Biochemist: The target is a rhodanese-like domain protein from Anoxybacillus: MELLLALVVSTIIYELYIRYVPVCGVSMISKTQLPNIKHAAVIDLREYNEATALPVPTAIPLPLSYIKRNYHQIPYKEVILITSDAITTNLGVRKLKRYGFQIKGVCCLEINPTIKTA

The starting antibody Fv, with each chain numbered sequentially, is: VH: QVQLQESGPGLVKPSETLSVTCTVSGGSISSGNYYWGWIRQPPGKGLEWIGSIYDSEFIYYNPSLKSRVTISVDTSKNQFSLKLSSVTAADTAVYYCARLEKIVDPEHPGQLHFSFDHWGQGTLVTVSS VL: DIQMTQSPSTLSASVGDSVTITCRASQSVHISLAWYQQKPGKAPKLLIYKASSLQSGVPSRFSGSGSGTEFTLTISSLQPDDFATYYCQQSMDQPFTFGQGTKLEIK

Structure prediction before any mutation:
Amino acid sequence: MELLLALVVSTIIYELYIRYVPVCGVSMISKTQLPNIKHAAVIDLREYNEATALPVPTAIPLPLSYIKRNYHQIPYKEVILITSDAITTNLGVRKLKRYGFQIKGVCCLEINPTIKTA
Amino acid sequence: QVQLQESGPGLVKPSETLSVTCTVSGGSISSGNYYWGWIRQPPGKGLEWIGSIYDSEFIYYNPSLKSRVTISVDTSKNQFSLKLSSVTAADTAVYYCARLEKIVDPEHPGQLHFSFDHWGQGTLVTVSS
Amino acid sequence: DIQMTQSPSTLSASVGDSVTITCRASQSVHISLAWYQQKPGKAPKLLIYKASSLQSGVPSRFSGSGSGTEFTLTISSLQPDDFATYYCQQSMDQPFTFGQGTKLEIK
Repeated sequence: MELLLALVVSTIIYELYIRYVPVCGVSMISKTQLPNIKHAAVIDLREYNEATALPVPTAIPLPLSYIKRNYHQIPYKEVILITSDAITTNLGVRKLKRYGFQIKGVCCLEINPTIKTA
Repeated sequence: QVQLQESGPGLVKPSETLSVTCTVSGGSISSGNYYWGWIRQPPGKGLEWIGSIYDSEFIYYNPSLKSRVTISVDTSKNQFSLKLSSVTAADTAVYYCARLEKIVDPEHPGQLHFSFDHWGQGTLVTVSS
Repeated sequence: DIQMTQSPSTLSASVGDSVTITCRASQSVHISLAWYQQKPGKAPKLLIYKASSLQSGVPSRFSGSGSGTEFTLTISSLQPDDFATYYCQQSMDQPFTFGQGTKLEIK
């Protein structure tokens, strides 16, 4: 009982940490800077429906769940990540760093941020 | 069937601005996975990509020309345009507009490929005093 | 910038011959390569995309191969209409760049 409870609590703490604790040293890039990117792969980590609703034309569509299977096909070791929120950003940065990529920047495109703040 | 047609002056004086407009017919400039590009070819020489436009937010320029070039789109007229400032004789070329198609390969889902699948006829612009 | 170098610069051949044009990239472009045909006074015409995929309406005597840094365009059984200038173009990275061209002339 005690051991099982400790495993569950540890898992919950780990899952919260990877989602909510930002990765240090990651630059945020505005949408308008994306056309100026050279010698880096722009990877769209958003789900396909999100990417279709707010397209980034030169981004490689590769949702976060597909990265483990497909990261070796990414043509550069330097990457820019397109994300939908802070949680996806934190998870995406950690996963790509684990596979040896250098995160040159992140462009976070929330679907409804201006509507909610207006 | 999508068709592209360039229009603009055939002669531009040095230091002035070169301006060419591409009119798209047989399809909407705002549709799909298409970009609209400008390529030039000096007489007897090869091809140089100038830039491409998806919309007002996604405009891509060749760094060699970026300080002098502006590409814009007018969706109400189904047109896109090229302006190149401070021209010299080196800017004399045939200017082509073309449609740039984005291609995703199912066997390589992490990669993108682009090609110019439809071209305008081209318009010669000469820079001369 | 990725430099694309074609060889030969000029190629002489007769109707019925088979010819190969080579395109070499200064760094890997994987399969993000296209081939164009251009006749004098005309716009380029897309022949091959993704290194080896034949564009709709292009005769099957045109074929492309290669990946990484070396690519070939092969034209089997040359026809009179095939005497033109051919360009390769990479789309791996911007700026998109073209080879300097290969002129295919009648012998």

Structural biologist: Every structure and binding outcome here is computed rather than measured.

Biochemist: Is heavy Tyr35→Asp with heavy Tyr60→Phe worth synthesizing for tighter binding?

Structural biologist: No, it is predicted to bind far worse than the start. Heavy Tyr35 rests against target Pro57 and hydrogen-bonds to its backbone, while heavy Tyr60 touches target Pro35 and bonds to Thr58. The variant has no reliable pose. Losing both hydroxyls and a ring may explain that, but the swaps' effects can't be separated.

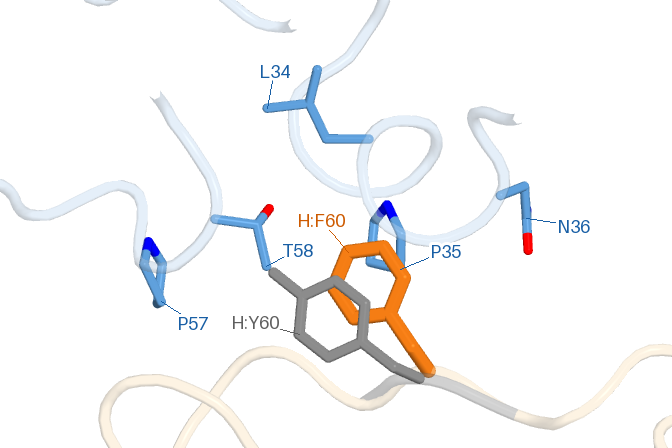
Heavy Tyr60→Phe overlaid on the earlier pose, with the old side chain gray, the new one orange, and target residues including Pro35 and Thr58 blue. Dashes in these pictures mark polar contacts in a single prediction; the text counts only contacts that most of the models share.

Biochemist: Should heavy Tyr35→Ala with heavy Lys102→Glu be avoided?

Structural biologist: Yes, predicted binding drops sharply. Both original residues hydrogen-bond to the backbone of target Pro57, and without them no convincing complex emerges. Neither new side chain can normally donate a hydrogen bond, which may be what that backbone needs.

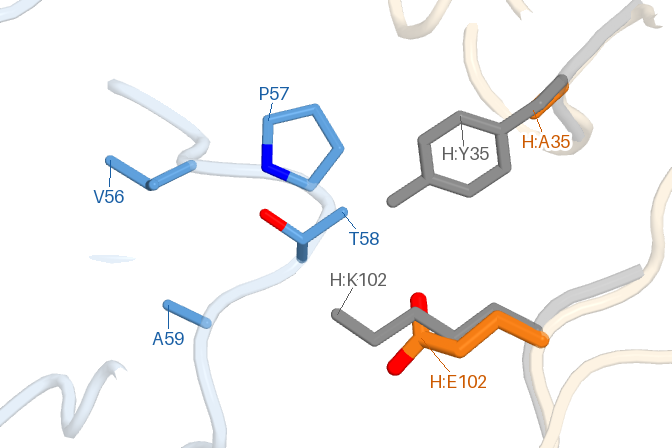
Heavy Tyr35→Ala and Lys102→Glu on the earlier pose, around target Pro57.

Biochemist: How does heavy Glu57→Asp look for binding?

Structural biologist: Unremarkable, with predicted binding about the same. The shorter acid keeps the salt bridge to target Lys31, so either length seems to serve. The start remains the incumbent.

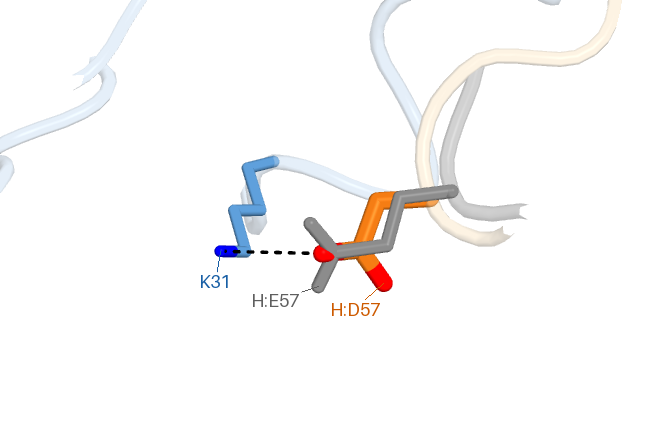
Heavy Glu57→Asp beside target Lys31.

Biochemist: Is the heavy Pro109→Gly variant worth making?

Structural biologist: No, expect much weaker binding. This proline in heavy CDR3 leans on target Asn70, whereas the glycine variant can't be placed with confidence. Glycine may loosen a loop that proline holds in shape.

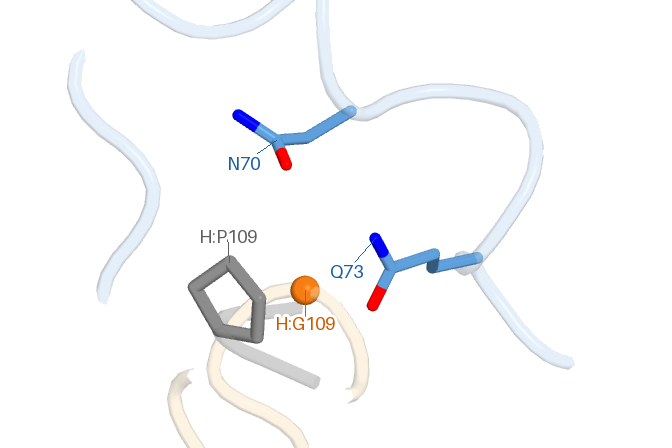
Heavy Pro109→Gly on the earlier pose, near target Asn70 and Gln73.

Biochemist: Should I avoid heavy Glu57→Asp with light Met92→Leu?

Structural biologist: No, it boosts predicted binding and becomes the incumbent. Heavy Asp57 keeps the salt bridge and also nestles against target Lys31. In light CDR3, Leu92 touches target Pro75, where methionine also reached Tyr76. Since the aspartate alone is neutral, the leucine or the pairing probably helps, though the contacts don't show why.

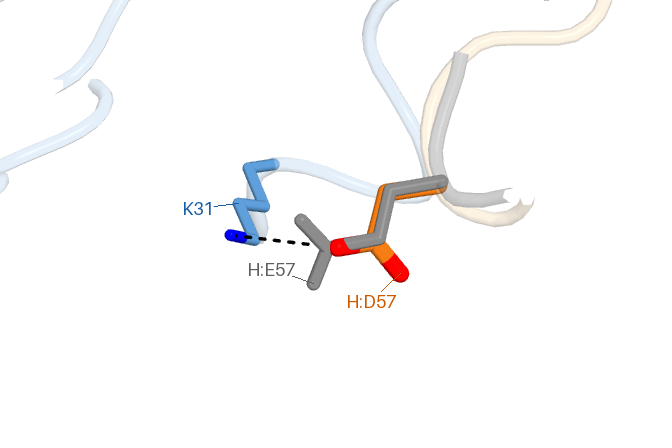
Heavy Glu57→Asp with target Lys31.

Biochemist: How does heavy Tyr54→Arg look?

Structural biologist: Poor; modelled binding deteriorates badly. The tyrosine, in heavy CDR2, lies against target Pro57, and arginine leaves no dependable pose. Aromatic rings pair well with proline, and a flexible, charged chain is probably a poor substitute.

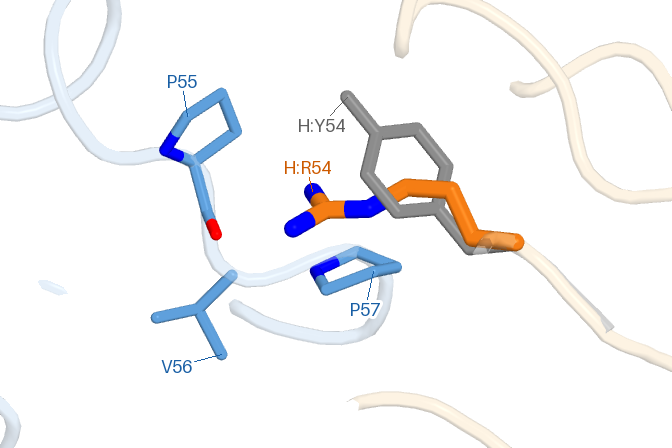
Heavy Tyr54→Arg on the earlier pose, beside target Pro55, Val56 and Pro57.

Biochemist: Is heavy Tyr35→Asp with heavy Leu112→Ile worth synthesizing?

Structural biologist: No, it is predicted to bind far worse, with no trustworthy pose. Heavy Leu112 lies along target residues Thr58 through Pro61, where isoleucine's earlier branch might fit awkwardly. But removing heavy Tyr35 from target Pro57 again could be enough by itself.

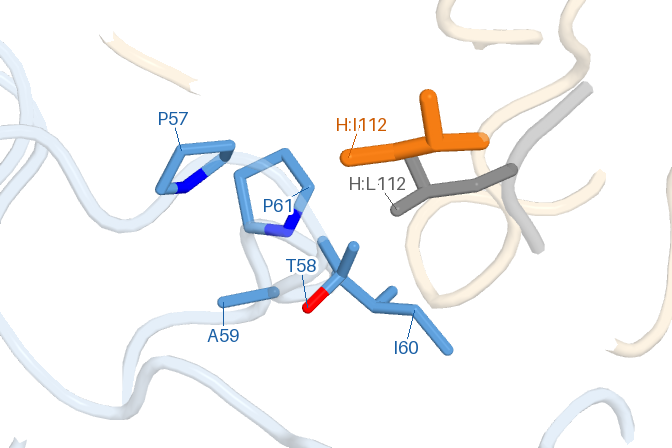
Heavy Leu112→Ile on the earlier pose, along target Pro57 through Pro61.

Biochemist: Should heavy Lys102→Arg be avoided?

Structural biologist: No, it greatly boosts predicted binding and joins the incumbent. Lysine bonds to the target backbone at Pro57; arginine reaches both Pro57 and Ala59, plausibly because its guanidinium offers several donors. Nearby, heavy Gly110 gains a backbone-to-backbone hydrogen bond with target Pro61, although heavy Leu112 loses touch with target Ala59.

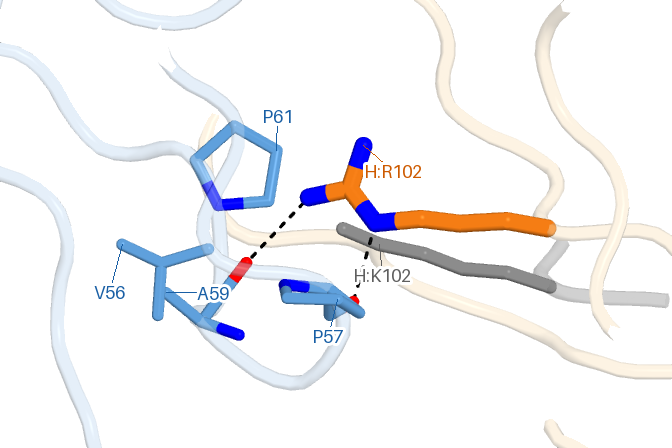
Heavy Lys102→Arg among target Val56, Pro57, Ala59 and Pro61.

Biochemist: How does heavy Arg102→Leu with heavy Leu112→Met look?

Structural biologist: Poor; predicted binding falls steeply, and the pose is uncertain. Leucine's side chain cannot make arginine's bonds to target Pro57 and Ala59, which is my main suspicion. Methionine could also disturb the contact with target Thr58 and Ile60.

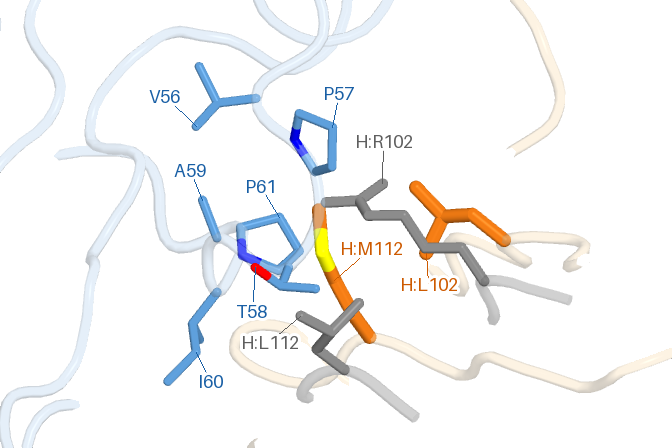
Heavy Arg102→Leu and Leu112→Met along target Val56 through Pro61.

Biochemist: Is heavy Pro106→Ile with heavy Leu112→Phe worth making?

Structural biologist: No, expect far weaker binding. In the incumbent, heavy Pro106 meets target Tyr48, and heavy Leu112 meets target Thr58 and Ile60. The variant finds no clear placement. A slacker loop or an oversized ring could be responsible.

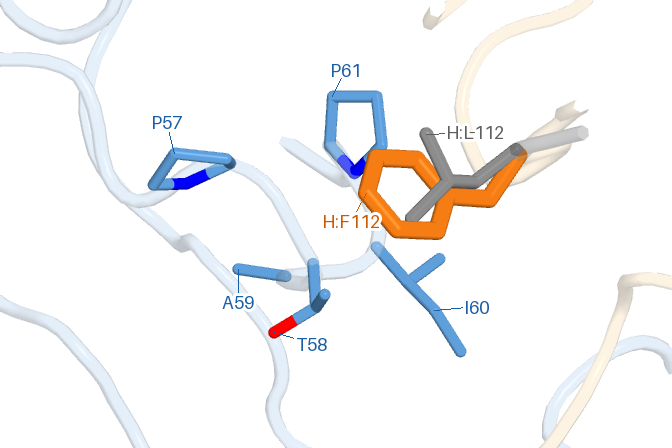
Heavy Leu112→Phe beside target Pro57 through Pro61.

Biochemist: Should I avoid heavy Tyr54→Arg with light Leu92→Tyr?

Structural biologist: Yes, computed binding drops sharply, leaving no credible pose. Target Pro57 again loses an aromatic partner. That swap is already damaging alone, so we learn little about tyrosine beside target Pro75.

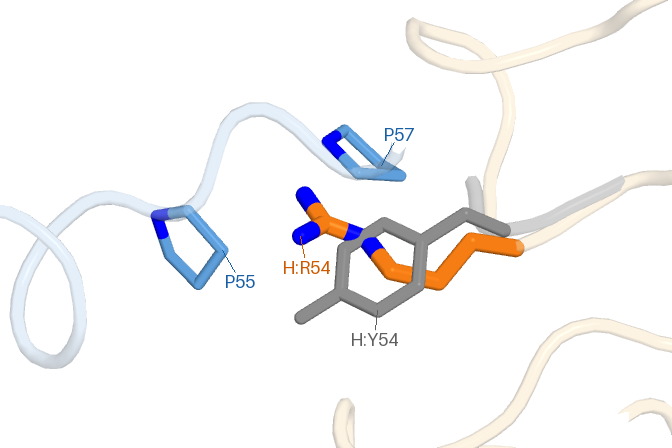
Heavy Tyr54→Arg on the earlier pose, near target Pro55 and Pro57.

Biochemist: How does heavy Phe58→Tyr with heavy Leu112→Met look?

Structural biologist: Unremarkable; predicted binding holds level, and the incumbent stays. Tyrosine keeps phenylalanine's contacts with target Lys31, Leu34, Val56 and Pro57. Methionine adds target Ala59 and Pro61 to Thr58 and Ile60 without evident benefit. Its tolerance here points to heavy Arg102→Leu as the problem in their earlier pairing.

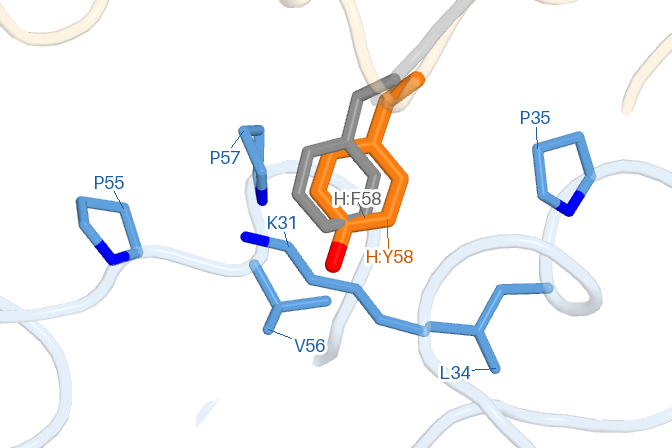
Heavy Phe58→Tyr among target Lys31, Leu34, Val56 and Pro57.

Biochemist: Is heavy Tyr60→Ile with heavy Val104→Leu worth synthesizing?

Structural biologist: Probably not; modelled binding looks unchanged, so neither is kept. Isoleucine still touches target Pro35 and Thr58 but gives up the hydrogen bond, and leucine takes over valine's contact with target Pro61. Among other shifts, heavy Gly110 loses its bond to target Pro61 while light Asp93 gains one to the backbone of target His39. The tyrosine's hydroxyl seems dispensable here.

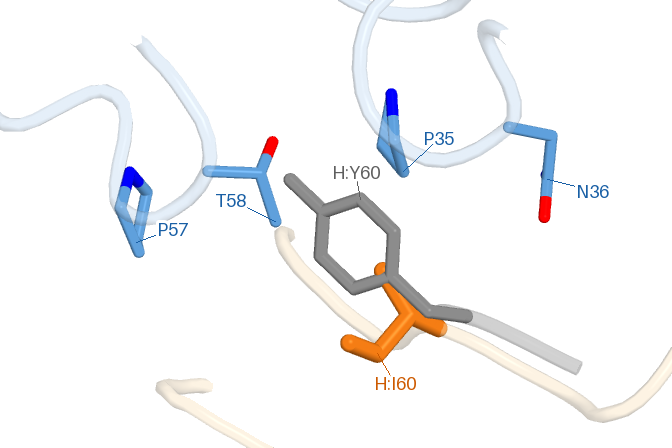
Heavy Tyr60→Ile near target Pro35 and Thr58.

Biochemist: Should heavy Arg102→Leu with light Leu92→Met be avoided?

Structural biologist: Yes, predicted binding plunges, with no settled pose. Methionine already sits against target Pro75 in the starting design, so the likelier cause is losing arginine's bonds to the target backbone.

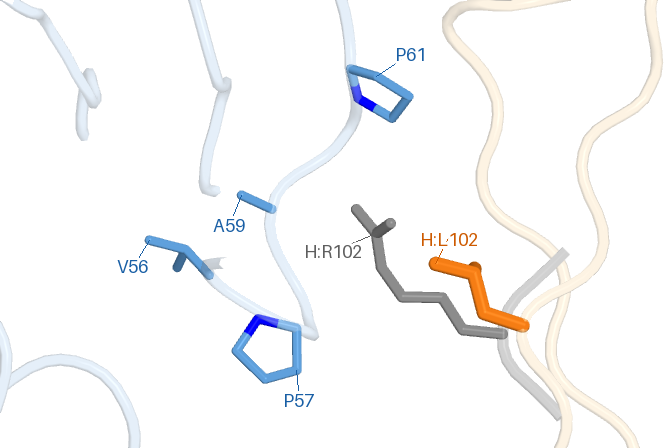
Heavy Arg102→Leu on the earlier pose, beside target Pro57 and Ala59.

Biochemist: How does heavy Phe58→Leu with heavy Tyr61→Arg look?

Structural biologist: Promising: predicted binding improves, making this the incumbent. Leucine keeps target Lys31, Leu34 and Val56, and trades Pro57 for Pro35. Heavy Asp55 gains a salt bridge to target Lys31 and heavy Asp57 reaches target Thr32, though heavy Arg102 loses its bond to target Ala59. Heavy position 61 has no consistent target contact before or after, but could act indirectly, so the credit belongs to the pair.

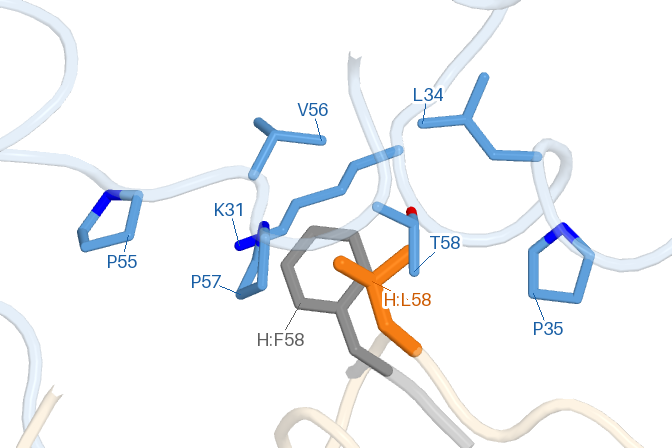
Heavy Phe58→Leu among target Lys31, Leu34, Pro35, Val56 and Pro57.

Biochemist: Is heavy Leu58→Phe with heavy Pro109→Val worth making?

Structural biologist: No, it is expected to bind far worse. Phenylalanine regains target Pro57 but loses Leu34. Valine keeps the backbone bond to target Gln73 while shifting from Tyr66 to Asn70. The salt bridge to target Lys31 passes from heavy Asp55 to Asp57, and heavy Arg102 regains target Ala59, but heavy Gly110 loses its bond to target Pro61. As with glycine, replacing the proline may unsettle the loop, though either swap could contribute.

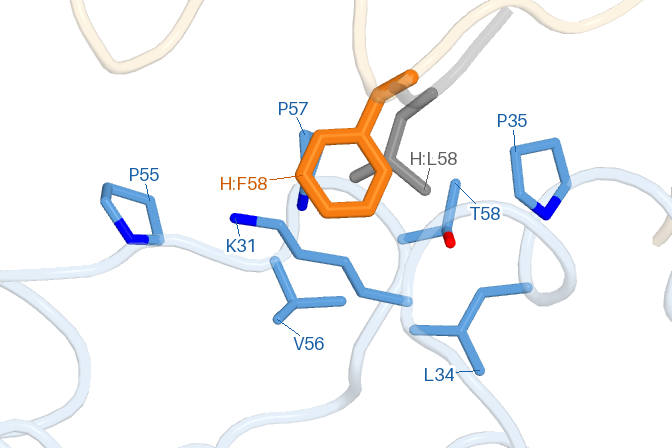
Heavy Leu58→Phe near target Lys31, Leu34, Pro35, Val56 and Pro57.

Biochemist: Should I avoid heavy Leu58→Val with light Gln27→Ile?

Structural biologist: Yes, predicted binding drops. Valine keeps target Lys31 and Pro35 but no longer reaches Leu34 or Val56. In light CDR1, isoleucine replaces a hydrogen bond to target Tyr76 with a nonpolar contact, and heavy Gln111 also loses its bond to target Gln73. Any of these losses could matter.

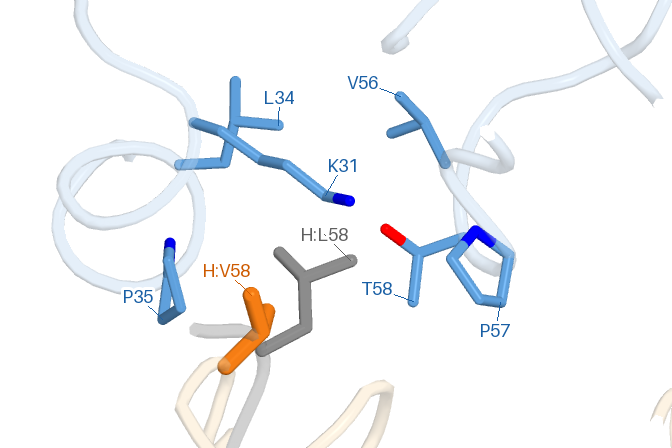
Heavy Leu58→Val beside target Lys31, Leu34, Pro35 and Val56.

Biochemist: Which design comes out best?

Structural biologist: The incumbent carrying heavy Glu57→Asp, Phe58→Leu, Tyr61→Arg and Lys102→Arg, plus light Met92→Leu. It has a confidently modelled interface and is predicted to bind far better than the start: VH: QVQLQESGPGLVKPSETLSVTCTVSGGSISSGNYYWGWIRQPPGKGLEWIGSIYDSDLIYRNPSLKSRVTISVDTSKNQFSLKLSSVTAADTAVYYCARLERIVDPEHPGQLHFSFDHWGQGTLVTVSS VL: DIQMTQSPSTLSASVGDSVTITCRASQSVHISLAWYQQKPGKAPKLLIYKASSLQSGVPSRFSGSGSGTEFTLTISSLQPDDFATYYCQQSLDQPFTFGQGTKLEIK

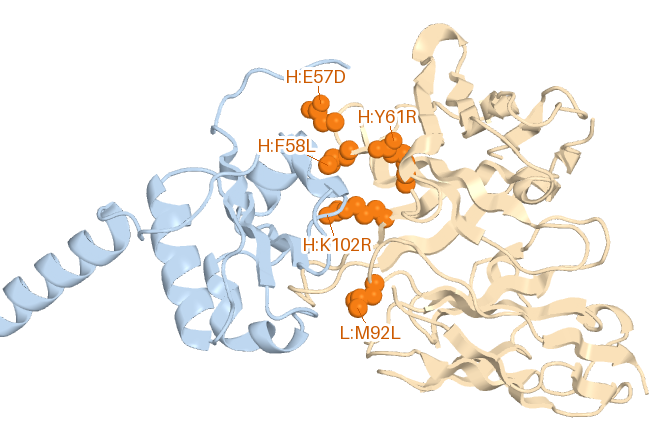
The final complex, with the target pale blue, the binder pale orange and side chains differing from the start as orange spheres.

Biochemist: What does this target want from a binder?

Structural biologist: The predictions favor a grip on the target loop from Pro57 to Pro61. That means tyrosines at heavy 35 and 54 against target Pro57, and a hydrogen-bond donor at heavy 102, with arginine the best tried. Leucine suits heavy 112, and methionine appears tolerated.

Around target Lys31 to Pro35, they favor acids at heavy 55 and 57, leucine at heavy 58 together with heavy Arg61, and tyrosine or isoleucine at heavy 60. At target Pro75 and Tyr76, the preferred design offers light Leu92 alongside the polar light Gln27 and Asp93.

They argue most directly against arginine at heavy 54 and glycine at heavy 109. Paired swaps also caution against removing heavy Tyr35, losing the donor at heavy 102, shortening heavy Leu58 or replacing either proline in heavy CDR3.